The target is the CdiI immunity protein domain-containing protein from Enterobacterales, and the binder is a 74-residue minibinder. Every structure and every outcome described here was computed, not measured in a laboratory.

Target sequence: MKDINVFGLDSLIALYFGQNYDLFGSGESVEAQIDAWIADTPPALRHGLIGDIDQFTEESDNLEEDFENRYGAEFSTELWDTTPVDFLSLLKKKVTSSLS
Starting binder sequence: SIKELIKSIVKSAVHDVLLIGEKAKEEKGDDKDDDEVGRALRAALYLLTSILNDLADLVRDLDGDDGDRRRRRR

Modelled complex:
Amino acid sequence: MKDINVFGLDSLIALYFGQNYDLFGSGESVEAQIDAWIADTPPALRHGLIGDIDQFTEESDNLEEDFENRYGAEFSTELWDTTPVDFLSLLKKKVTSSLS
Amino acid sequence: SIKELIKSIVKSAVHDVLLIGEKAKEEKGDDKDDDEVGRALRAALYLLTSILNDLADLVRDLDGDDGDRRRRRR
């Protein structure tokens, strides 16, 4: 996978799902962390995140593998009871809904 | 609190970088990868998170809060 600029996605994962996720949200669930990010983030940057998700998905030939290669050192989707595909789908759905 | 201050500073810095990036995309009108900018931003992010990890560990030690770094409460 190319080294693409998806900084909105990178920063969301590093902060809200990284080692210090409990500084940014309750840590109860993926949904709780996404809700916390939405509450913290202005609409223009929420649109930017949706674009980043779309770009990551378009550039990826194997979404599970590429997500784990990029984020797996800091974010174990298994420990959050999700998968890379389910995580990105839920993230895009909730962020899109926040803009309606 | 110290936790809220740390969060506010990191969030503000990240939001500023994101806004600059979105304006740059608009001016170029190009959807191609920007490898140099992307690599620099990720390196800066991981440096920032390394510093954040050290500060957060210190704050947790002061509060006596173990924090759950294994991620989930059920």

The first round paired Gly67→Tyr + Arg71→Asp, both in the binder's C-terminal loop. Gly67 lay near the target's Asp22 without a firm contact, while Arg71 rested against the target's Tyr21 and Trp80. With Gly67→Tyr + Arg71→Asp applied, binding to the target was presumably maintained, and the starting design remained the running best. Neither Tyr67 nor Asp71 held a steady contact with the target. The contacts given up by Arg71 may have contributed little in that pose.

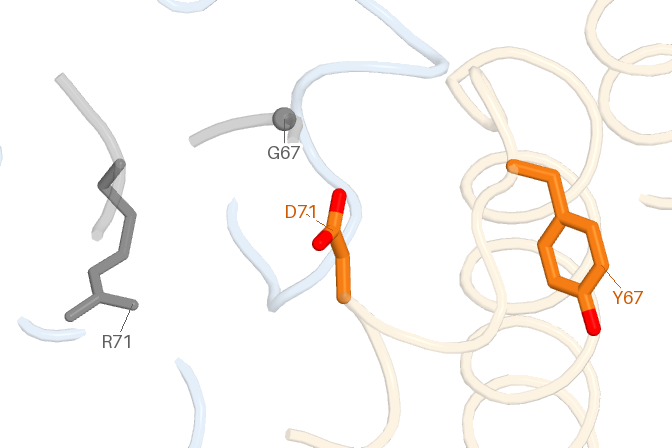
Gly67→Tyr + Arg71→Asp, with the old side chains in gray and the new ones in orange; no target residue (these would be blue) is close enough to be drawn. The close-ups each come from a single predicted structure, whose polar contacts are dashed; the discussion ignores those that don't recur across predictions.

The next round tried Leu41→Trp on the binder's second helix, where Leu41 lay against the target's Phe7. For the binder in complex with the target, the Leu41→Trp variant was predicted to be an affinity-neutral change, so it was not carried forward. Trp41 kept the contact with Phe7, and the binder's Thr49 gained one with the target's Ala14. In exchange, binder residues Val17 and Leu45 lost their contacts with Phe7, and the binder's Arg42 lost its salt bridge to the target's Asp3. One nonpolar side chain had replaced another, which may be why the balance held.

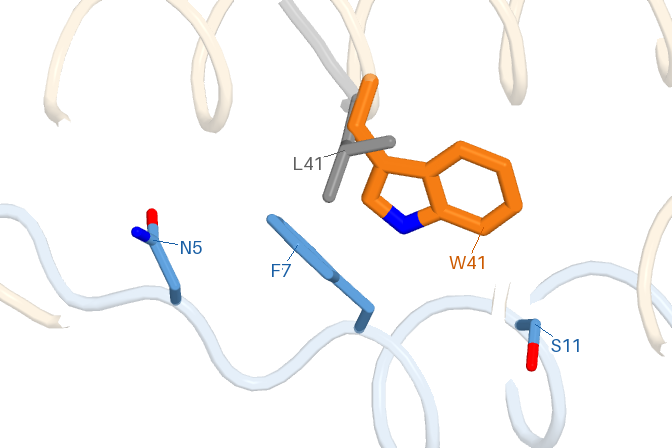
Leu41→Trp beside the target's Asn5, Phe7 and Ser11.

Lys11→Trp + Arg60→Ser came next, one change on each helix. Lys11 formed a salt bridge with the target's Asp40; Arg60 formed another with Asp22 and a hydrogen bond to Asn20. Lys11→Trp + Arg60→Ser in the binder, when compared with the running best, produced looser predicted binding, and both changes were dropped. Trp11 made a hydrogen bond to the target's Tyr16 and lay against Tyr16 and Asp40, but Ser60 reached nothing steadily. The likely cost was the loss of two charge pairings, though the round cannot say which change mattered more.

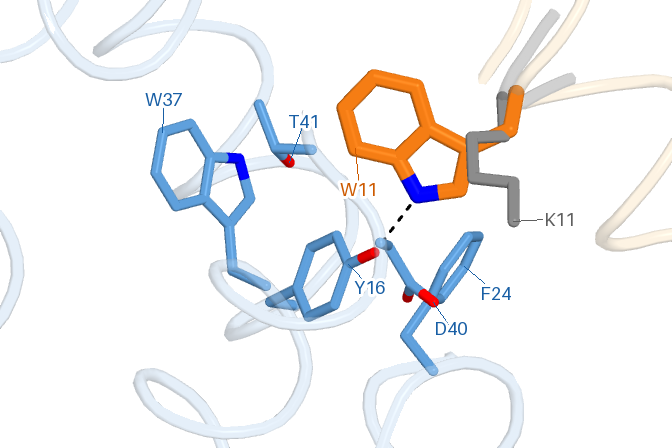
Lys11→Trp near the target's Tyr16, Phe24, Trp37, Asp40 and Thr41.

Position 67 was then revisited with Gly67→Ala alone. The glycine still had only a marginal approach to the target's Asp22. Due to Gly67→Ala, the interaction was, by prediction, undisturbed, and the running best did not change. Ala67 made no steady contact either. A position so loosely involved with the target probably has little influence on binding.

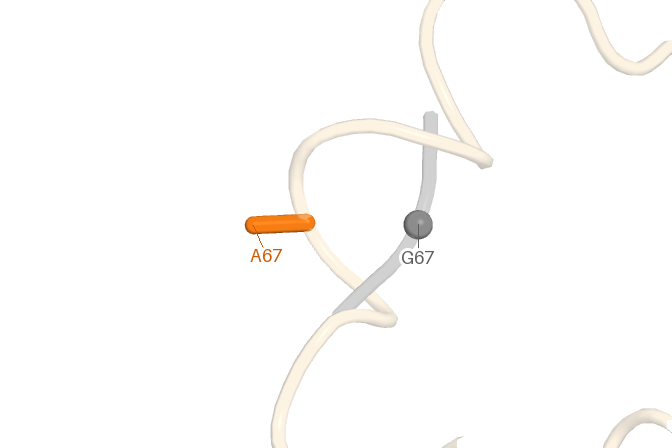
Gly67→Ala in the binder's loop, with no target residue close enough to be drawn.

Val14→Met + Val17→Leu changed two residues on the first helix. Val14 sat against the target's Leu15, and Val17 against its Phe7. A quick pass on Val14→Met + Val17→Leu: the pair seemed to help predicted binding, and both changes were carried forward. Met14 and Leu17 kept the same partners. Elsewhere, the binder's His15 came to rest on the target's Pro42, Asp68 met Tyr21, and Arg71 formed a salt bridge with Asp81. The longer nonpolar side chains may cover the greasy surface better, but their separate contributions are unknown.

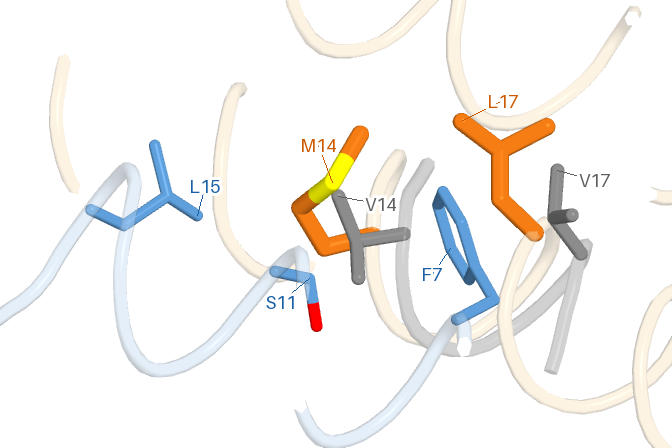
Val14→Met + Val17→Leu beside the target's Phe7, Ser11 and Leu15.

Lys32→Ile + Gly38→Ser followed on the second helix. Lys32 lay near the target's Asp3 and Gly38 near its Asn5, neither with a firm contact. Against the running best, Lys32→Ile + Gly38→Ser likely lost on binding, and neither was kept. Ile32 made no steady contact, yet Ser38 formed hydrogen bonds to Asp3 and to the backbone of the target's Ile4, and touched Asn5. The binder's Arg72 also gained contacts with the target's Tyr21 and with the backbones of Gly27 and Leu79. Meanwhile, binder residues His15 and Leu19 moved off the target's Leu45, and His15 also left Pro42. The lost nonpolar contacts may have outweighed the new polar ones.

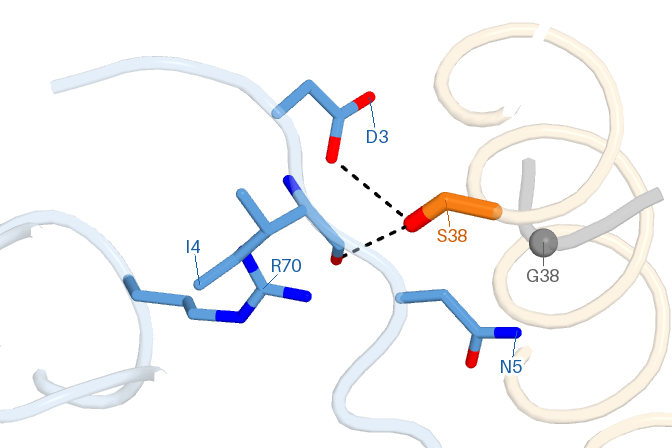
Gly38→Ser near the target's Asp3, Ile4, Asn5 and Arg70.

Lys7→Glu + Ala24→Ile returned to the first helix. Lys7 lay along the target's Leu23, and Ala24 came only loosely near Asn5. With Lys7→Glu + Ala24→Ile applied, binding to the target was presumably reduced, so the running best stood. Glu7 still touched Leu23, and Ile24 found no steady partner. The binder's Lys25 and Asn53 gained hydrogen bonds, to the backbone of the target's Asn5 and to Gln19, while Asp68 lost its contact with Tyr21. Lys7 had paired with the target's Asp40 in the starting pose, so a negative charge there is a plausible liability.

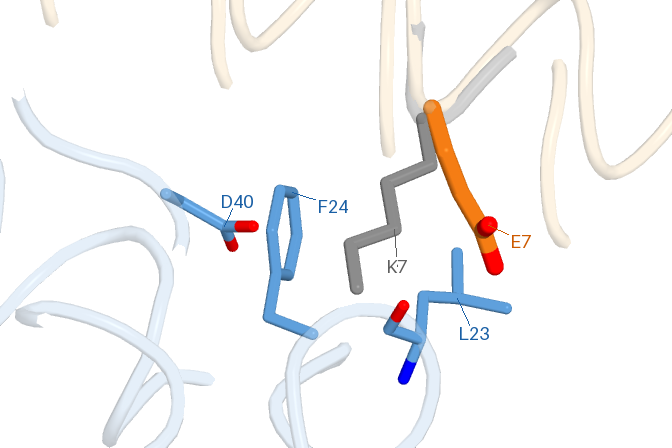
Lys7→Glu near the target's Leu23, Phe24 and Asp40.

Lys3→His + Arg72→Tyr then changed both ends of the binder. Lys3 rested on the target's Leu23. Arg72 touched Gln19, formed a hydrogen bond to its backbone and made a salt bridge with Asp22. For the binder in complex with the target, the Lys3→His + Arg72→Tyr variant was predicted to be an affinity-neutral change, and it was set aside. His3 stayed on Leu23, while Tyr72 settled against Gly18, Gln19 and Glu74. The binder's Asn53 and Arg69 gained contacts around Gln19 and Tyr21, whereas Asp68 lost its contacts with Tyr21. The tyrosine's broader packing may have offset the lost charge pairing.

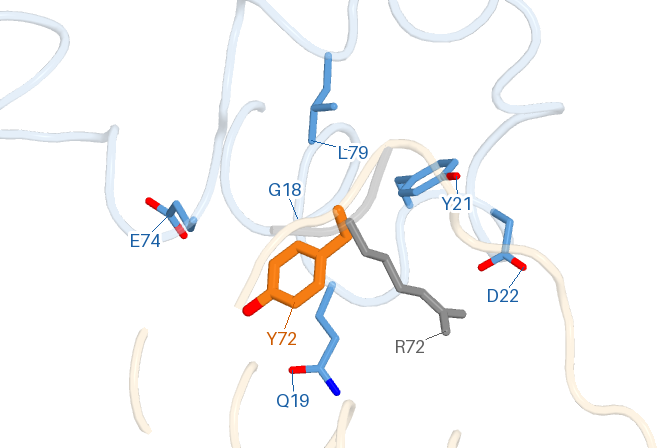
Arg72→Tyr near the target's Gly18, Gln19, Tyr21, Asp22, Glu74 and Leu79.

Thr49→Val was made alone on the second helix, where Thr49 sat close to the target's Ala14 and Leu15 with only slight contact. Thr49→Val in the binder, when compared with the running best, produced tighter predicted binding, and it was carried forward. Val49 touched the same two residues just as lightly. The binder's Met14 gained a contact with the target's Ser11, and Lys25 a hydrogen bond to the backbone of Asn5, while Arg72 lost its salt bridge with Asp22. The contacts do not fully explain the gain; a less polar side chain beside Ala14 and Leu15 may suit them better.

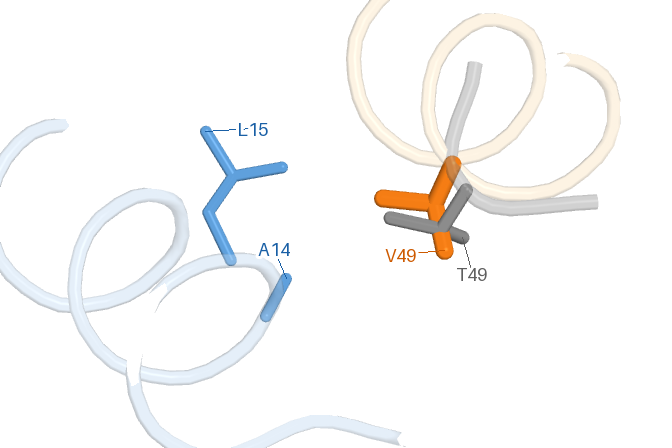
Thr49→Val beside the target's Ala14 and Leu15.

Gly38→Leu + Leu45→Arg followed, both on the second helix. Gly38 was loosely near the target's Asn5, whereas the binder's Leu45 lay among Phe7, Asp10, Ser11 and Ala14. Due to Gly38→Leu + Leu45→Arg, the interaction was, by prediction, undermined, and both changes were rejected. Leu38 touched Asn5 and Phe7, but Arg45 kept only Asp10. The binder's Val10 lost the target's Phe24, and Met14 lost Tyr16. A charged side chain is probably a poor substitute for leucine beside Phe7 and Ala14.

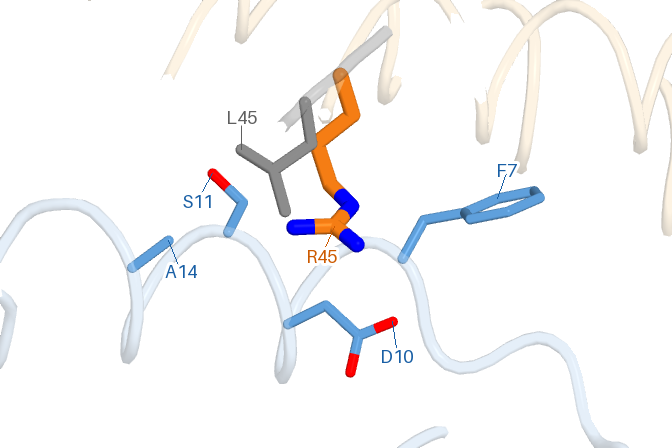
Leu45→Arg near the target's Phe7, Asp10, Ser11 and Ala14.

Leu45→Arg was tried again, now with Arg69→Pro in the loop. The binder's Leu45 had the same four neighbors, and Arg69 formed a salt bridge with the target's Asp22. A quick pass on Leu45→Arg + Arg69→Pro: the pair seemed to hurt predicted binding badly, and neither change was kept. Arg45 touched Phe7 and Asp10, while Pro69 made only a faint approach to Leu79. The binder's Arg70 gained a hydrogen bond to the target's Tyr21, but Val10 and Met14 again lost Phe24 and Tyr16. Uncharged proline could not replace the salt bridge, which may account for part of the damage.

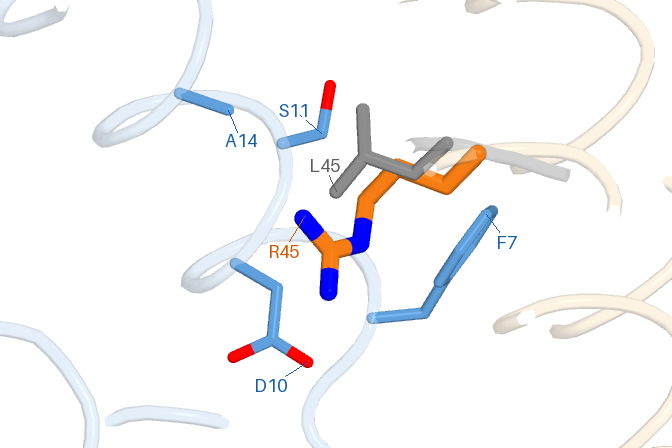
Leu45→Arg, in the variant that also carried Arg69→Pro, near the target's Phe7, Asp10, Ser11 and Ala14.

Lys7→Glu also returned, this time with Leu41→Lys. Lys7 now lay against the target's Phe24 and formed a salt bridge with Asp40; the binder's Leu41 rested on Phe7. Against the running best, Lys7→Glu + Leu41→Lys likely lost on binding by a wide margin, so both were discarded. Glu7 stayed on Phe24 but brought its negative charge close to Asp40. Lys41 kept Phe7, while the binder's Met14 and His15 lost the target's Tyr16 and Pro42. Repulsion between Glu7 and Asp40 is a likely contributor, though the two changes were not separated.

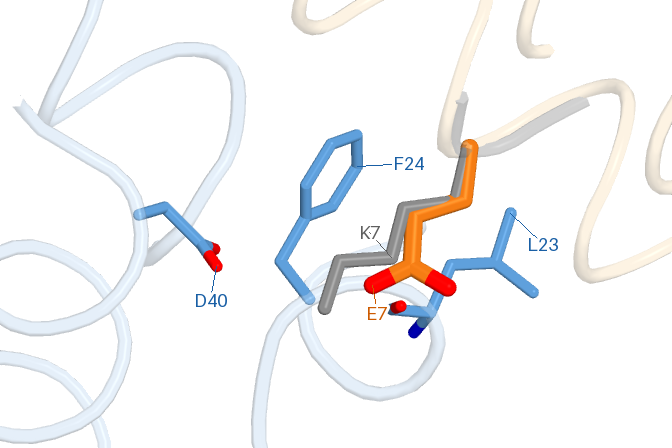
Lys7→Glu, in the variant that also carried Leu41→Lys, near the target's Leu23, Phe24 and Asp40.

Gly21→Val stood alone on the first helix. Gly21 passed close to the target's Asn5 without a firm contact. With Gly21→Val applied, binding to the target was presumably reduced, and by a large amount, so the glycine stayed. Val21 did reach Phe7, but the binder's His15 lost its contact with Pro42. These contacts alone do not explain so large a loss; the added bulk may have disturbed a close fit.

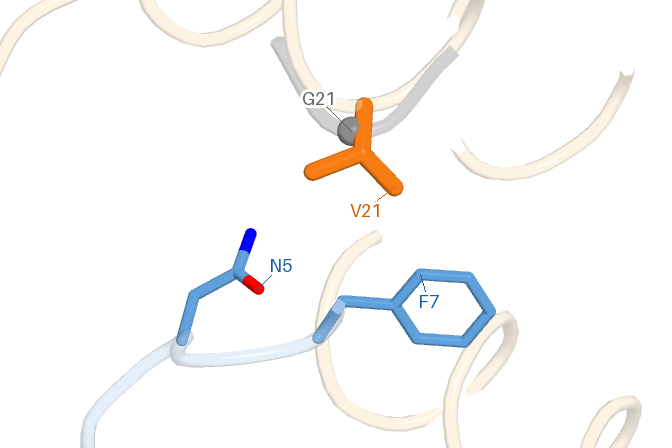
Gly21→Val near the target's Asn5 and Phe7.

Lys11→Val + Arg72→Tyr brought two earlier positions together. Lys11 again held its salt bridge with the target's Asp40, while Arg72 now only rested against Gln19. For the binder in complex with the target, the Lys11→Val + Arg72→Tyr variant was predicted to be an affinity-enhancing change, and both changes were carried forward. Val11 met Phe24, and Tyr72 lay against Gly18, Gln19 and Glu74. The binder's Met14 also reached the target's Trp37, Lys25 formed a hydrogen bond to Gln55, and Arg73 touched Leu79. The added nonpolar and aromatic packing may have repaid the lost salt bridge, but the pair's effects were not isolated.

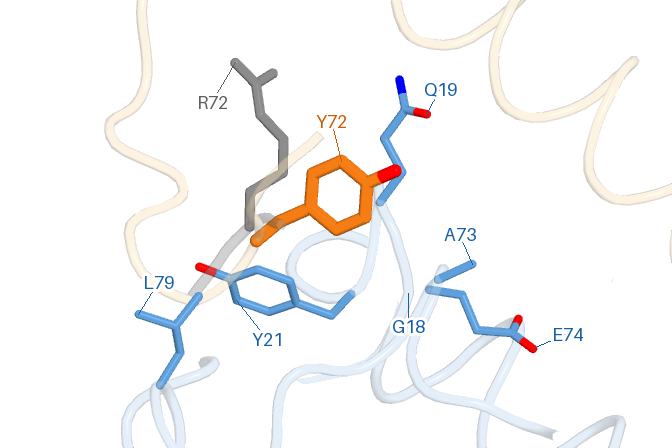
Arg72→Tyr near the target's Gly18, Gln19, Tyr21, Ala73, Glu74 and Leu79.

Leu18→Ala trimmed a side chain on the first helix that touched the target's Phe7 and Leu45. Leu18→Ala in the binder, when compared with the running best, produced equivalent predicted binding, and the leucine was retained. Ala18 kept both contacts, although the binder's Met14 lost the target's Trp37. The smaller nonpolar side chain was apparently sufficient here.

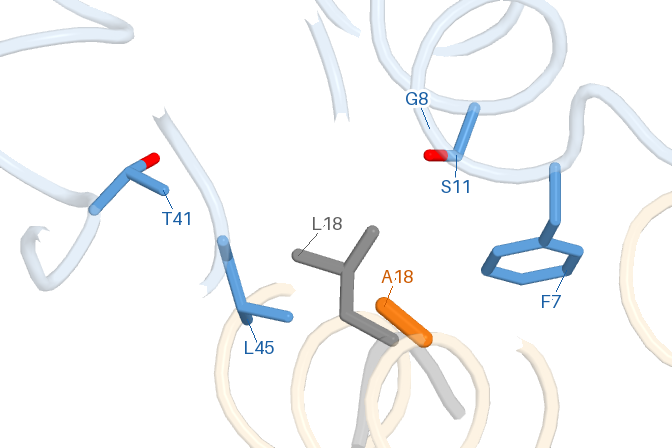
Leu18→Ala near the target's Phe7, Gly8, Ser11, Thr41 and Leu45.

Gly38→Leu + Arg69→Pro combined two changes seen before in other company. Gly38 was still only loosely near the target's Asn5. Arg69 formed hydrogen bonds to Asn20 and to the backbone of Gln19, and lay against Tyr21 and Asp22. Due to Gly38→Leu + Arg69→Pro, the interaction was, by prediction, undermined, and neither change was adopted. Leu38 touched Asn5, but Pro69 merely approached Leu79. The binder's Met14 also lost the target's Ser11 and Trp37. Losing the arginine's polar contacts is a plausible cause, with Leu38's share unresolved.

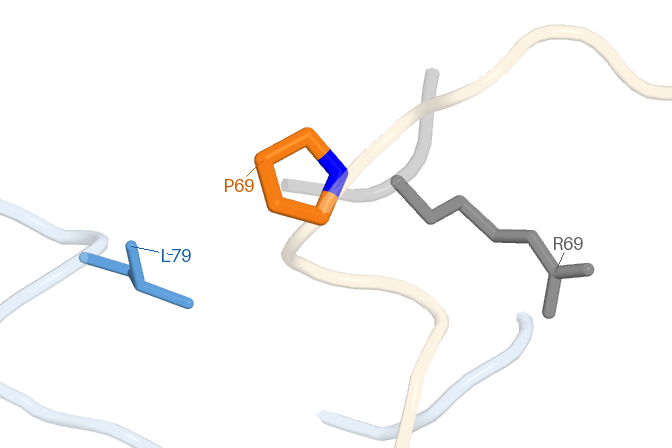
Arg69→Pro near the target's Leu79.

The overall best was therefore the design that emerged from Lys11→Val + Arg72→Tyr, which also carried Val14→Met, Val17→Leu and Thr49→Val. It was predicted to bind far better than the starting design.

Final binder sequence: SIKELIKSIVVSAMHDLLLIGEKAKEEKGDDKDDDEVGRALRAALYLLVSILNDLADLVRDLDGDDGDRRRYRR

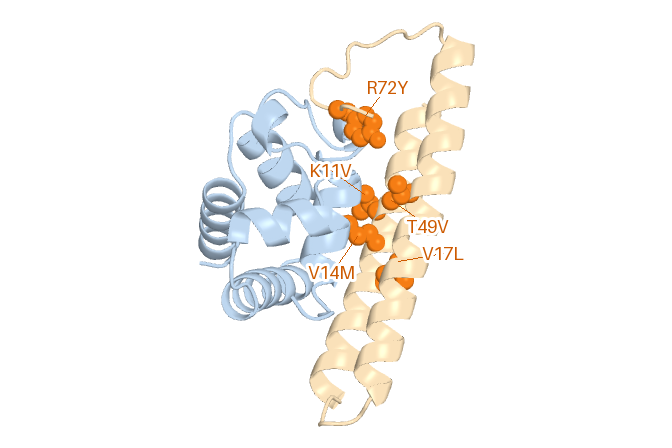
The whole final complex, with the target in pale blue, the binder in pale orange and the side chains that differ from the start shown as orange spheres.

The predictions favor a binder whose two helices present a nonpolar face to this target. On the first helix, binder positions 14 and 17 suit Met and Leu, facing the target's Leu15 and Phe7. Position 11 did well as Val in a successful pair, whereas Trp there belonged to a losing one. Position 18 tolerated Ala as well as Leu. On the second helix, position 49 favors Val, position 41 accepted Leu or Trp, and position 45 should probably stay Leu: both pairs containing Arg there did worse.

Charge belongs around that face, matched to the target's acidic residues. Lys7 is best kept near Asp40, since both pairs carrying Glu there lost ground. Arg60 and Arg69, near Asn20 and Asp22, also look worth keeping, though each was replaced only alongside another change. Tyr72 is a reasonable choice beside Gly18, Gln19 and Glu74, neutral in one pair and part of a gain in another.

The clearest warning concerns bulk at Gly21, where Val alone was predicted to be very costly. Substitutions at Gly38 appeared only in losing pairs, so caution is sensible there too. Position 67 seems permissive and is unlikely to repay much effort.